The target was a DUF3846 domain-containing protein from Bacillota: MKVVYVEPNKVAEIRNIDSGLKSMQKVVGGYIEAIYPFSDPVAIICNEEGKINSLELNRGLADDNGDLYEIIAGSFFICLARPDSEDFEGLTDELASKYLEIFKYPEVFMMENRKLVSLKWGKN

The starting binder was an antibody Fv: VH: EVQLVESGGGLVQPGGSLRLSCAASGFTIDDYDMTWVRQAPGKGLEWVSVIRTDGDTYYADSVKGRFTISRHNSKNTLFLQMNSLRAEDTAVYYCARVHFQRFLGVWGQGTTVTVSS VL: DIQMTQSPSSLSASVGDRVTITCRASQSVRRQGNWYQQKPGKAPKLLIFADRLLQTGAPSRFSGSGSGTDFTLTISSLQPEDFATYYCQQYPGKGRLTFGQGTKLEIK

A model of the two together, with the target as the first chain:
């Protein structure tokens, strides 16, 4: 299935992975967790214990004001999560392009004016 | 077709033991976290125990040290060994498959355990 | 440990009513609350997962929402077959599951 694959400190990439629980667990390096932060029918699949096991901070999730409310630790991927299906599926070309751009550049996290912010790097 | 069928319930005296079985068909049991959930008469659902895909096991505090969850992959069967049974263990026991989105989409029909003197 | 408190514990309503059942976790949990329907003598059935996603085959009159510690199940127009007991369920981690105490929905 086609996914957007995101590693800490690396540019995001489109990858094809085998469907199924064991394959997804290999990609994230442990038990998986699904997060649904977007209105599109997609899920972020990440390591359920990533922060507990001190995996490297990867990408931030921001609200409509641009404020970070979540940081994903460790490698993760984005896949299709249709509302009428229990199973995850490969992304369409359109959704893959969209989420590749959203997560393209690695991020560094810091405190600015007592607020947690992220800074993208590796652009041009 | 995905199915779970529990068996092994019955009447037992306090301090006794029972072993519940849950036969799975239509899927491979070690590909999912598998769980036991119980329901005392007229009461709500209570999570009992889980065995995870890597074999890690976890228990509710109310049963820890008395109950043992296990599975036999060649038989595609989940087990719950219940020792030192108490009256408060009286319930219908369900086995269920845990989806990786942490919901229980597949349940057995339940098997009844009655602990009474 | 996370405790789940459902409200109300029982509810009488008429066909056609709008019904809301609330579930509160004792600590902030991940945004993955699940709801089950159970009829007497039957195993529970999944109705809502991941706070708001409707299980395949569940009627569209059911909806869910969740934020932080508060989660709701809403039935927009109650039907005769909806009289049942409803449970919320959360995942605190490490394969563990936690259920609310249940809400019995009865016909008025």
């Amino acid at each position: 299935m086609k996914v957007v694959y995101v590693e800490p400190n690396k540019v995001a990439e489109i990858r094809n992975i085998d469907s199924g629980l064991k394959s997804m667990q290999k990609v994230v390096g442990g038990y998986i967790e699904a997060i649904y932060p977007f209105s599109d029918p997609v899920a972020i699949i990440c390591n359920e214990e990533g922060k507990i096991n001190s995996l490297e901070l990867n990408r931030g999730l921001a609200d409509d004001n641009g404020d970070l409310y979540e940081i994903i630790a460790g490698s993760f991927f984005i896949c299709l999560a249709r509302p009428d299906s229990e199973d995850f599926e490969g992304l369409t070309d359109e959704l893959a392009s969209k989420y590749l751009e959203i997560f393209k550049y690695p991020e560094v996290f810091m405190m600015e004016n007592r607020k947690l912010v992220s800074l993208k790097w590796g652009k041009n | 077709e995905v199915q779970l069928v529990e068996s092994g319930g019955g009447l037992v005296q306090p301090g006794g033991s029972l072993r519940l079985s849950c036969a799975a068909s239509g899927f491979t049991i070690d590909d999912y976290d598998m769980t036991w959930v119980r329901q005392a008469p007229g009461k709500g659902l209570e999570w009992v125990s889980v065995i995870r895909t890597d074999g890690d096991t976890y228990y509710a505090d109310s049963v820890k040290g008395r109950f043992t969850i296990s599975r036999h992959n060649s038989k595609n069967t989940l087990f719950l060994q219940m020792n030192s049974l108490r009256a408060e263990d009286t319930a219908v026991y369900y086995c269920a498959r845990v989806h990786f989105q942490r919901f229980l989409g597949v349940w057995g029909q339940g098997t009844t355990v009655t602990v009474s003197s | 440990d996370i405790q789940m408190t459902q409200s109300p514990s029982s509810l009488s309503a008429s066909v056609g009513d709008r019904v809301t059942i609330t579930c509160r976790a004792s600590q902030s949990v991940r945004r993955q609350g699940n709801w089950y329907q159970q009829k007497p003598g039957k195993a529970p059935k999944l109705l809502i997962f991941a706070d708001r996603l409707l299980q395949t085959g569940a009627p569209s009159r059911f909806s869910g929402s969740g934020s932080g510690t508060d989660f709701t199940l809403t039935i927009s127009s109650l039907q005769p077959e909806d009289f049942a007991t409803y449970y919320c369920q959360q995942y605190p981690g490490k394969g563990r599951l936690t259920f609310g105490q249940g809400t019995k929905l009865e016909i008025k």

The site ran from helical L21 and M24 across Y31 to Y36, and included E48 and the acidic loop from P83 to F88. At the start, heavy-chain F100 in CDR-H3 lay against target L21, M24, I32 and F88, while heavy-chain R52 and R102 and light-chain Y91 converged on target E48. Numbering is sequential along each chain, and residues without a heavy-chain or light-chain label belong to the target. All structures and binding outcomes here were predicted, not measured. Each candidate was built on the best design so far, called the baseline.

With heavy-chain Q101F and light-chain R30H, the binder was predicted to grip the target worse. The glutamine had hydrogen-bonded to Y36 and the E86 backbone, which a phenylalanine side chain cannot do, and histidine was a doubtful substitute in the arginine's salt bridge to E33. No reliable pose emerged to show which edit mattered.

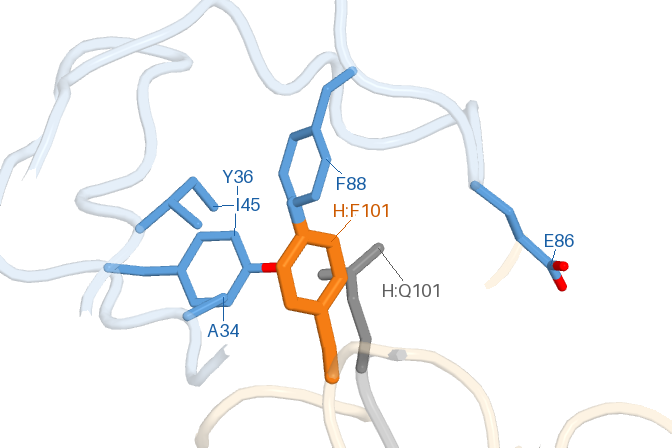
Heavy-chain Q101F near target Y36, E86 and F88, with the old side chain gray, the new one orange and target residues blue. Each close-up shows one of several predicted models, with close polar atoms joined by dashes; some don't hold up in repeat predictions, and the text doesn't count them.

Predicted binding by the candidate with heavy-chain R102K and light-chain K94Q surpassed that of the baseline. The new lysine kept the salt bridge to E48 and the hydrogen bond to the I32 backbone. Light-chain position 94, which had only grazed E48 and E49, now bonded to E48 through its backbone. Heavy-chain T53 and D56 gained hydrogen bonds to Q25 and Y31, while some light-chain contacts lapsed. The Fv may have settled into a better fit, though neither edit could be credited alone. Both were carried forward.

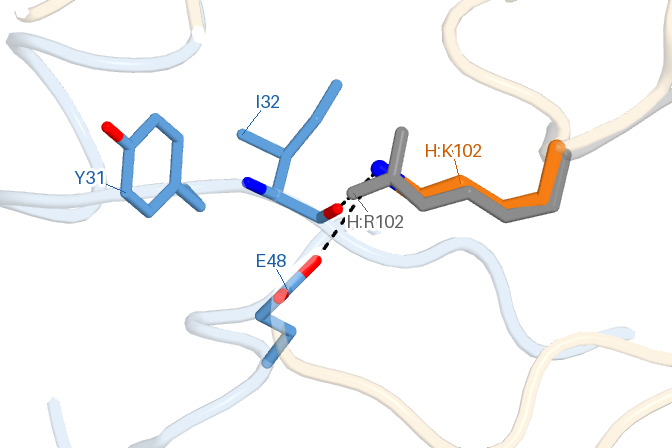
Heavy-chain R102K with target Y31, I32 and E48.

In the modelled complex, the light-chain R31Y candidate bound less favorably than the baseline. The arginine had formed a salt bridge with E33, whereas the tyrosine found no lasting partner, and neighboring light-chain R30 came away from E70. Beyond removing a charge, the ring may have disturbed CDR-L1.

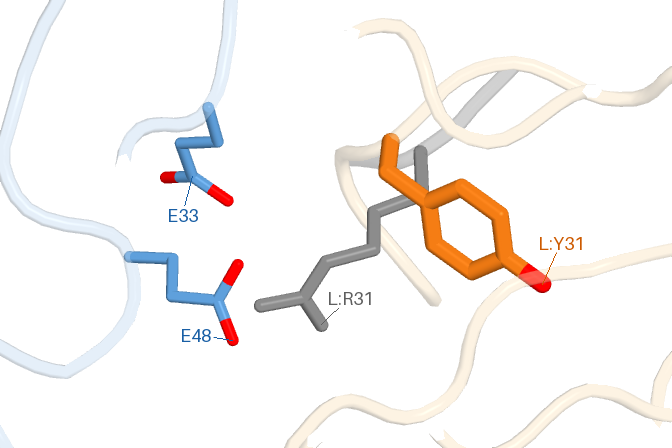
Light-chain R31Y with target E33 and E48.

For heavy-chain D56L with light-chain Y91R, the prediction was far worse binding. The aspartate had hydrogen-bonded to Y31, and the tyrosine had both bonded to and rested against E48. Arginine might seem suited to a glutamate, but heavy-chain R52 and K102 already served E48, so more positive charge may have crowded it. The complex was too uncertain to confirm this.

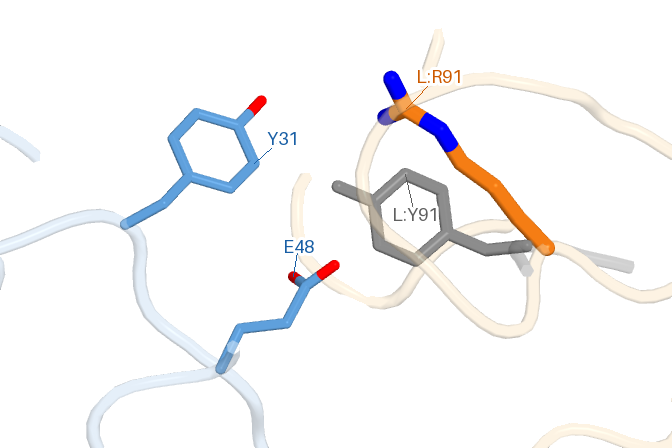
Light-chain Y91R with target Y31 and E48.

With heavy-chain F103W, the computed grip on the target weakened. Either ring lay against E86, but heavy-chain Q101 lost its hydrogen bond to the E86 backbone. The larger indole perhaps nudged CDR-H3, at a cost that a new bond from light-chain R30 to the Y69 backbone did not repay.

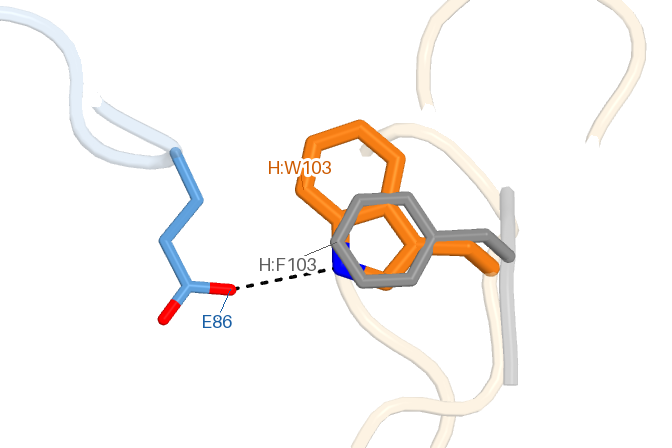
Heavy-chain F103W with target E86.

Predicted binding by the heavy-chain R52V candidate trailed far behind the baseline's. This CDR-H2 arginine had lain along Y31 and formed a salt bridge with E48. No dependable pose was found, but valine has neither the reach nor the charge for that double role, which probably explains the loss.

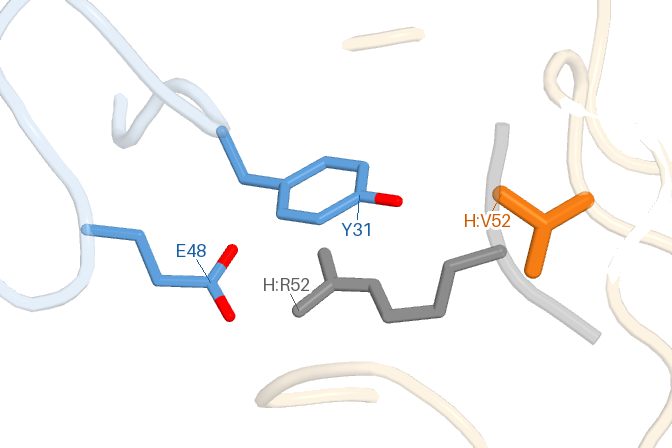
Heavy-chain R52V with target Y31 and E48.

As modelled, the candidate with heavy-chain D33L and D54T bound far less favorably. Both aspartates had bordered Y31, the first only brushing it and the second lying against it. The Fv could not be placed with confidence, so the contacts offered no explanation.

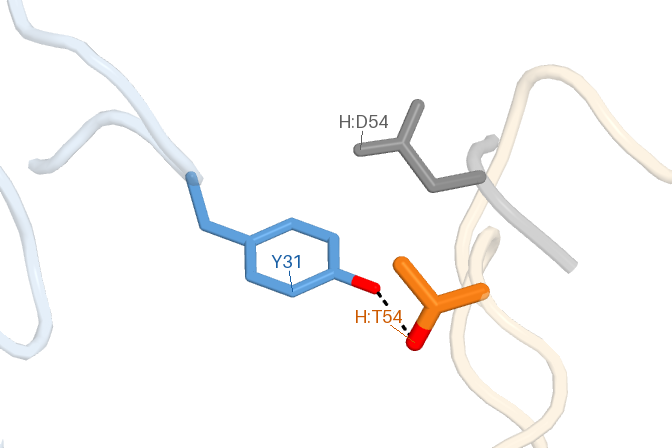
Heavy-chain D54T with target Y31.

For heavy-chain D33R with heavy-chain R52N, the computed verdict was far worse binding, with no trustworthy pose. Asparagine is short and neutral, and was unlikely to replace the arginine's contacts with Y31 and E48. Putting an arginine in CDR-H1, at the fringe of Y31, brought no rescue.

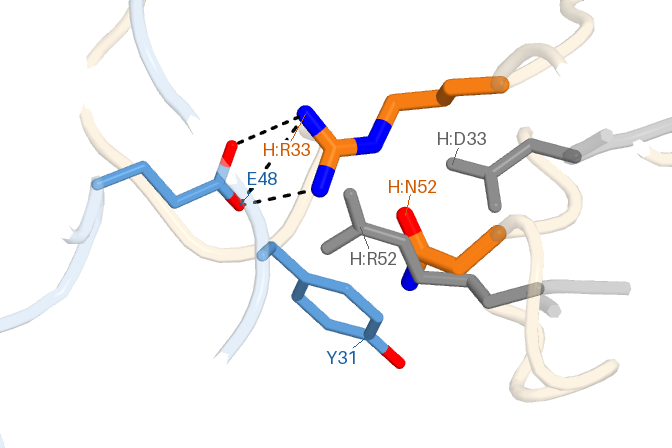
Heavy-chain R52N and D33R with target Y31 and E48.

With heavy-chain Q101R and light-chain L53I, the binder was expected to grip better. The arginine preserved the hydrogen bond to Y36 and the contact with F88, while adding packing against Y36 and reaching the S85 backbone. The isoleucine touched P83 as the leucine had, and heavy-chain H99 replaced light-chain Q55 in bonding to E86. A long, positive hydrogen-bond donor plausibly suited this acidic loop, although the edits were not separated. Both entered the baseline.

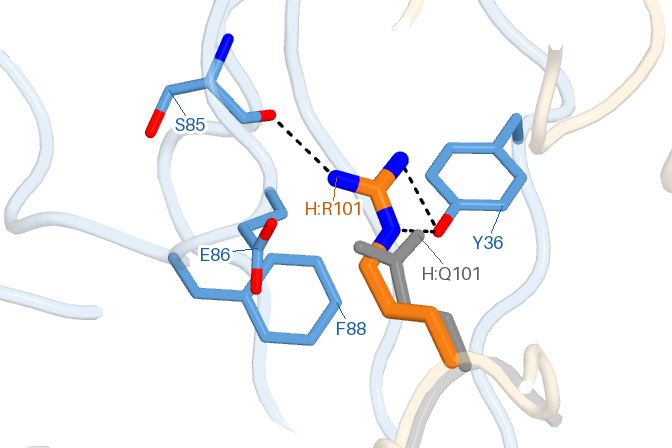
Heavy-chain Q101R with target Y36, S85, E86 and F88.

Predicted binding with heavy-chain D54T alone resembled that of the baseline. Threonine stayed against Y31 and added a hydrogen bond to it, without evident benefit, and was not kept. This tolerance suggested that heavy-chain D33L, or the combination, had caused the earlier pair's loss, though the baseline had since changed.

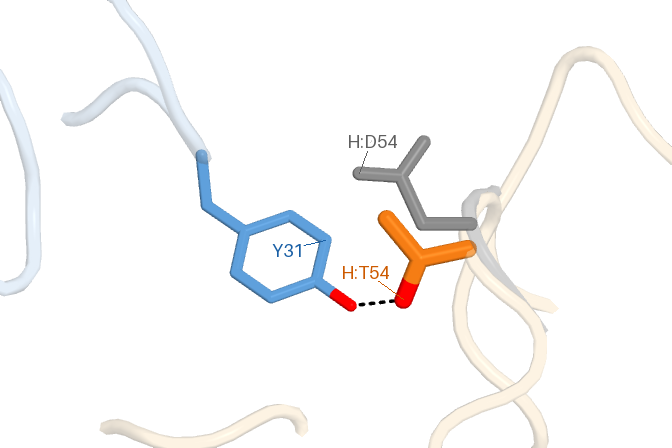
Heavy-chain D54T beside target Y31.

In the modelled complex, the heavy-chain R101L candidate bound less favorably. Leucine lay against E86 and F88 but gave up the hydrogen bonds to Y36 and the S85 backbone. Light-chain R30 also gained a salt bridge to E33 while drawing near the like-charged K51. Together with the earlier phenylalanine, this implied that hydrophobic contact alone was insufficient at heavy-chain position 101.

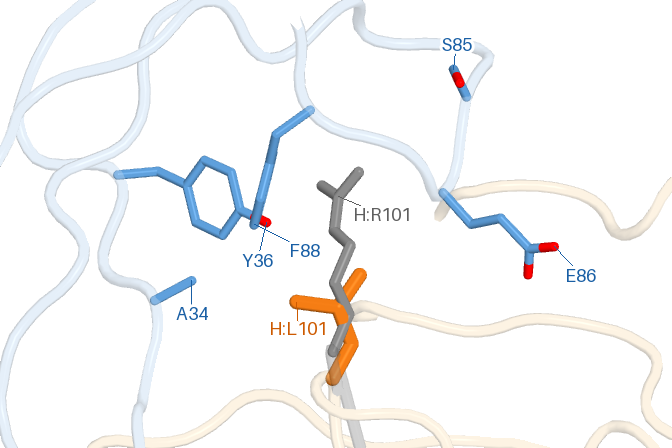
Heavy-chain R101L with target Y36, S85, E86 and F88.

For heavy-chain F100Y, the prediction was far better binding. The ring kept its place among L21, M24, I32 and F88, and the residue gained hydrogen bonds to D87 and the F88 backbone. Heavy-chain H99 switched its hydrogen bond from E86 to D87, and light-chain R30 paired with E33. The added hydroxyl apparently satisfied polar groups at the rim of a hydrophobic patch without sacrificing packing. This candidate became the baseline.

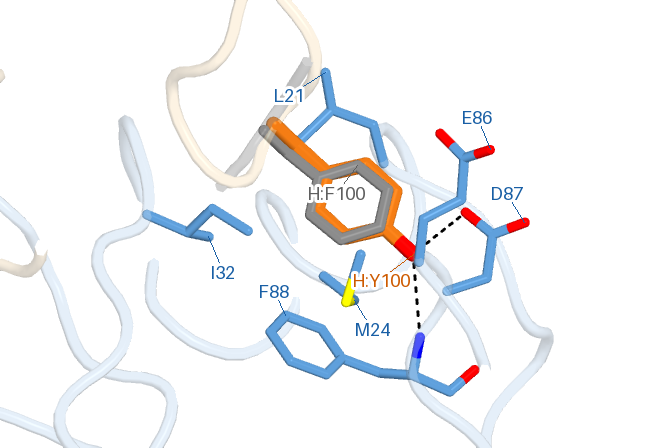
Heavy-chain F100Y with target L21, M24, I32, D87 and F88.

With heavy-chain H99N and light-chain I53L, the modelled grip was far worse. The histidine had rested on E86 and bonded to D87, while asparagine scarcely reached E86. Adjacent heavy-chain Y100 lost its hydrogen bonds and its contact with I32, and a new salt bridge from heavy-chain D30 to K22 did not compensate. Since light-chain position 53 still touched P83, the likelier cause was loss of a histidine that helped position the tyrosine.

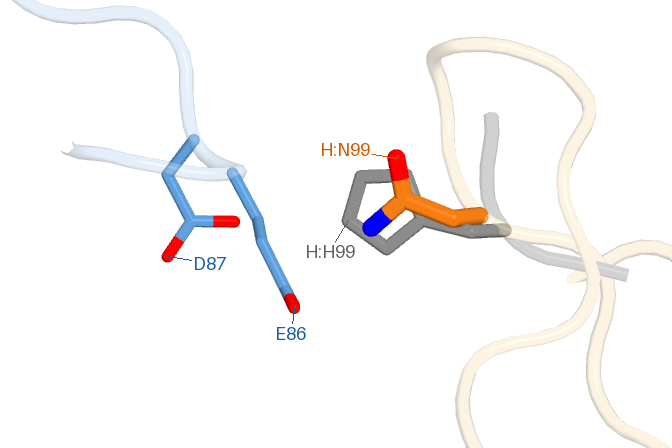
Heavy-chain H99N with target E86 and D87.

Computed binding by the candidate with heavy-chain D56F and light-chain Q32F trailed that of the baseline. The light-chain ring met Y36 as glutamine had, but the heavy-chain ring lost the hydrogen bond to Y31 and found no stable contact. Heavy-chain D33 engaged Y31 instead, while heavy-chain R52 lost its bridge to E48 and heavy-chain K102 its bond to the I32 backbone. Added bulk may have upset this polar network.

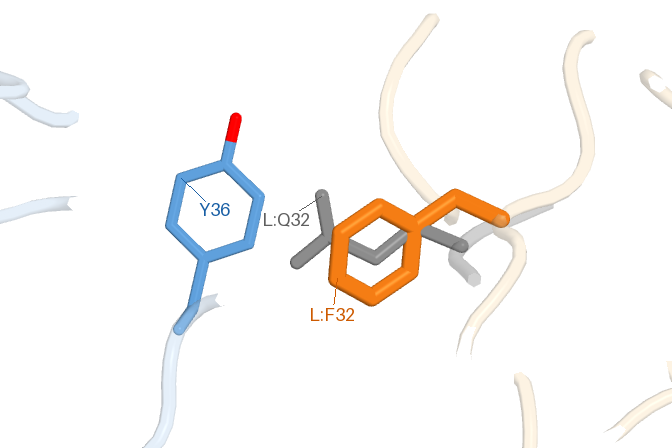
Light-chain Q32F with target Y36.

As modelled, the candidate with heavy-chain D31S and D56N bound about as favorably as the baseline. Serine gave up a salt bridge to K22 and only brushed L21, while asparagine preserved the hydrogen bond to Y31. Neither negative charge appeared essential, and neither edit was adopted.

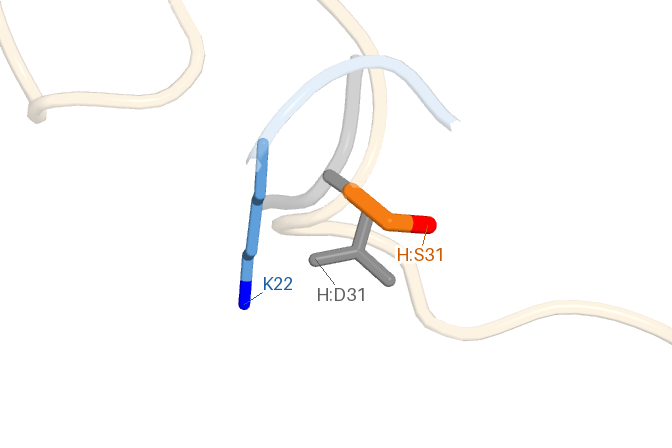
Heavy-chain D31S with target K22.

For light-chain R31T, predicted binding was about the same, and the baseline stood. Threonine lost the E33 salt bridge, as tyrosine had, but without a clear penalty. The earlier loss may therefore have reflected the ring's bulk, or light-chain R30, now paired with E33, may have made this bridge dispensable.

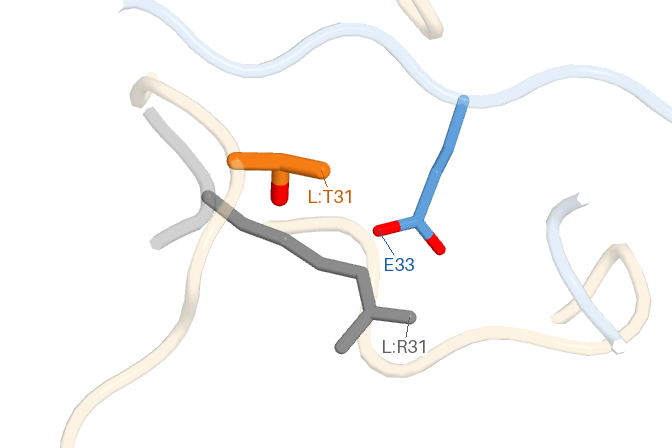
Light-chain R31T with target E33.

With heavy-chain Y100F and light-chain F49D, the binder was predicted to grip far worse. Removing the hydroxyl preserved the ring's packing but erased the bonds to D87 and the F88 backbone, and heavy-chain H99 also let go of D87. The light-chain framework edit replaced a ring that had lain against E86 with an acid that made no steady contact and may have been repelled. Both edits could have contributed.

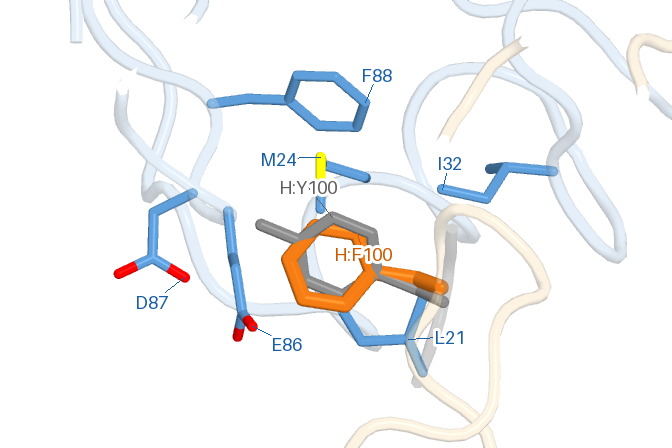
Heavy-chain Y100F with target L21, M24, I32, D87 and F88.

The best design carried heavy-chain F100Y, Q101R and R102K with light-chain L53I and K94Q, and was predicted to bind far better than the start, with a confidently modelled interface: VH: EVQLVESGGGLVQPGGSLRLSCAASGFTIDDYDMTWVRQAPGKGLEWVSVIRTDGDTYYADSVKGRFTISRHNSKNTLFLQMNSLRAEDTAVYYCARVHYRKFLGVWGQGTTVTVSS VL: DIQMTQSPSSLSASVGDRVTITCRASQSVRRQGNWYQQKPGKAPKLLIFADRILQTGAPSRFSGSGSGTDFTLTISSLQPEDFATYYCQQYPGQGRLTFGQGTKLEIK

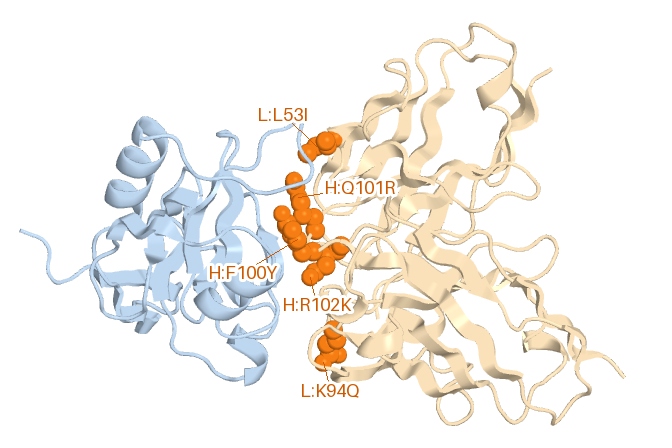
The final complex, with the target pale blue, the binder pale orange and the side chains that differ from the start as orange spheres.

Overall, the predictions favored a CDR-H3 that combined packing with hydrogen bonding. The clearest preference was tyrosine at heavy-chain position 100, covering the hydrophobic patch while reaching D87. Around it, with support partly from paired edits, they favored heavy-chain H99 against E86 and D87, a long donor such as heavy-chain R101 between Y36 and the acidic loop, and heavy-chain K102 at E48. The Y31 and E48 region appeared best served by keeping heavy-chain R52, light-chain Y91 and a small hydrogen-bonding residue at heavy-chain position 56. Heavy-chain positions 31 and 54 and light-chain position 31 tolerated small polar substitutes. The predictions went against candidates that shortened heavy-chain R52, enlarged heavy-chain F103, replaced heavy-chain D33, put an acid beside E86, or traded polar contacts for purely hydrophobic side chains.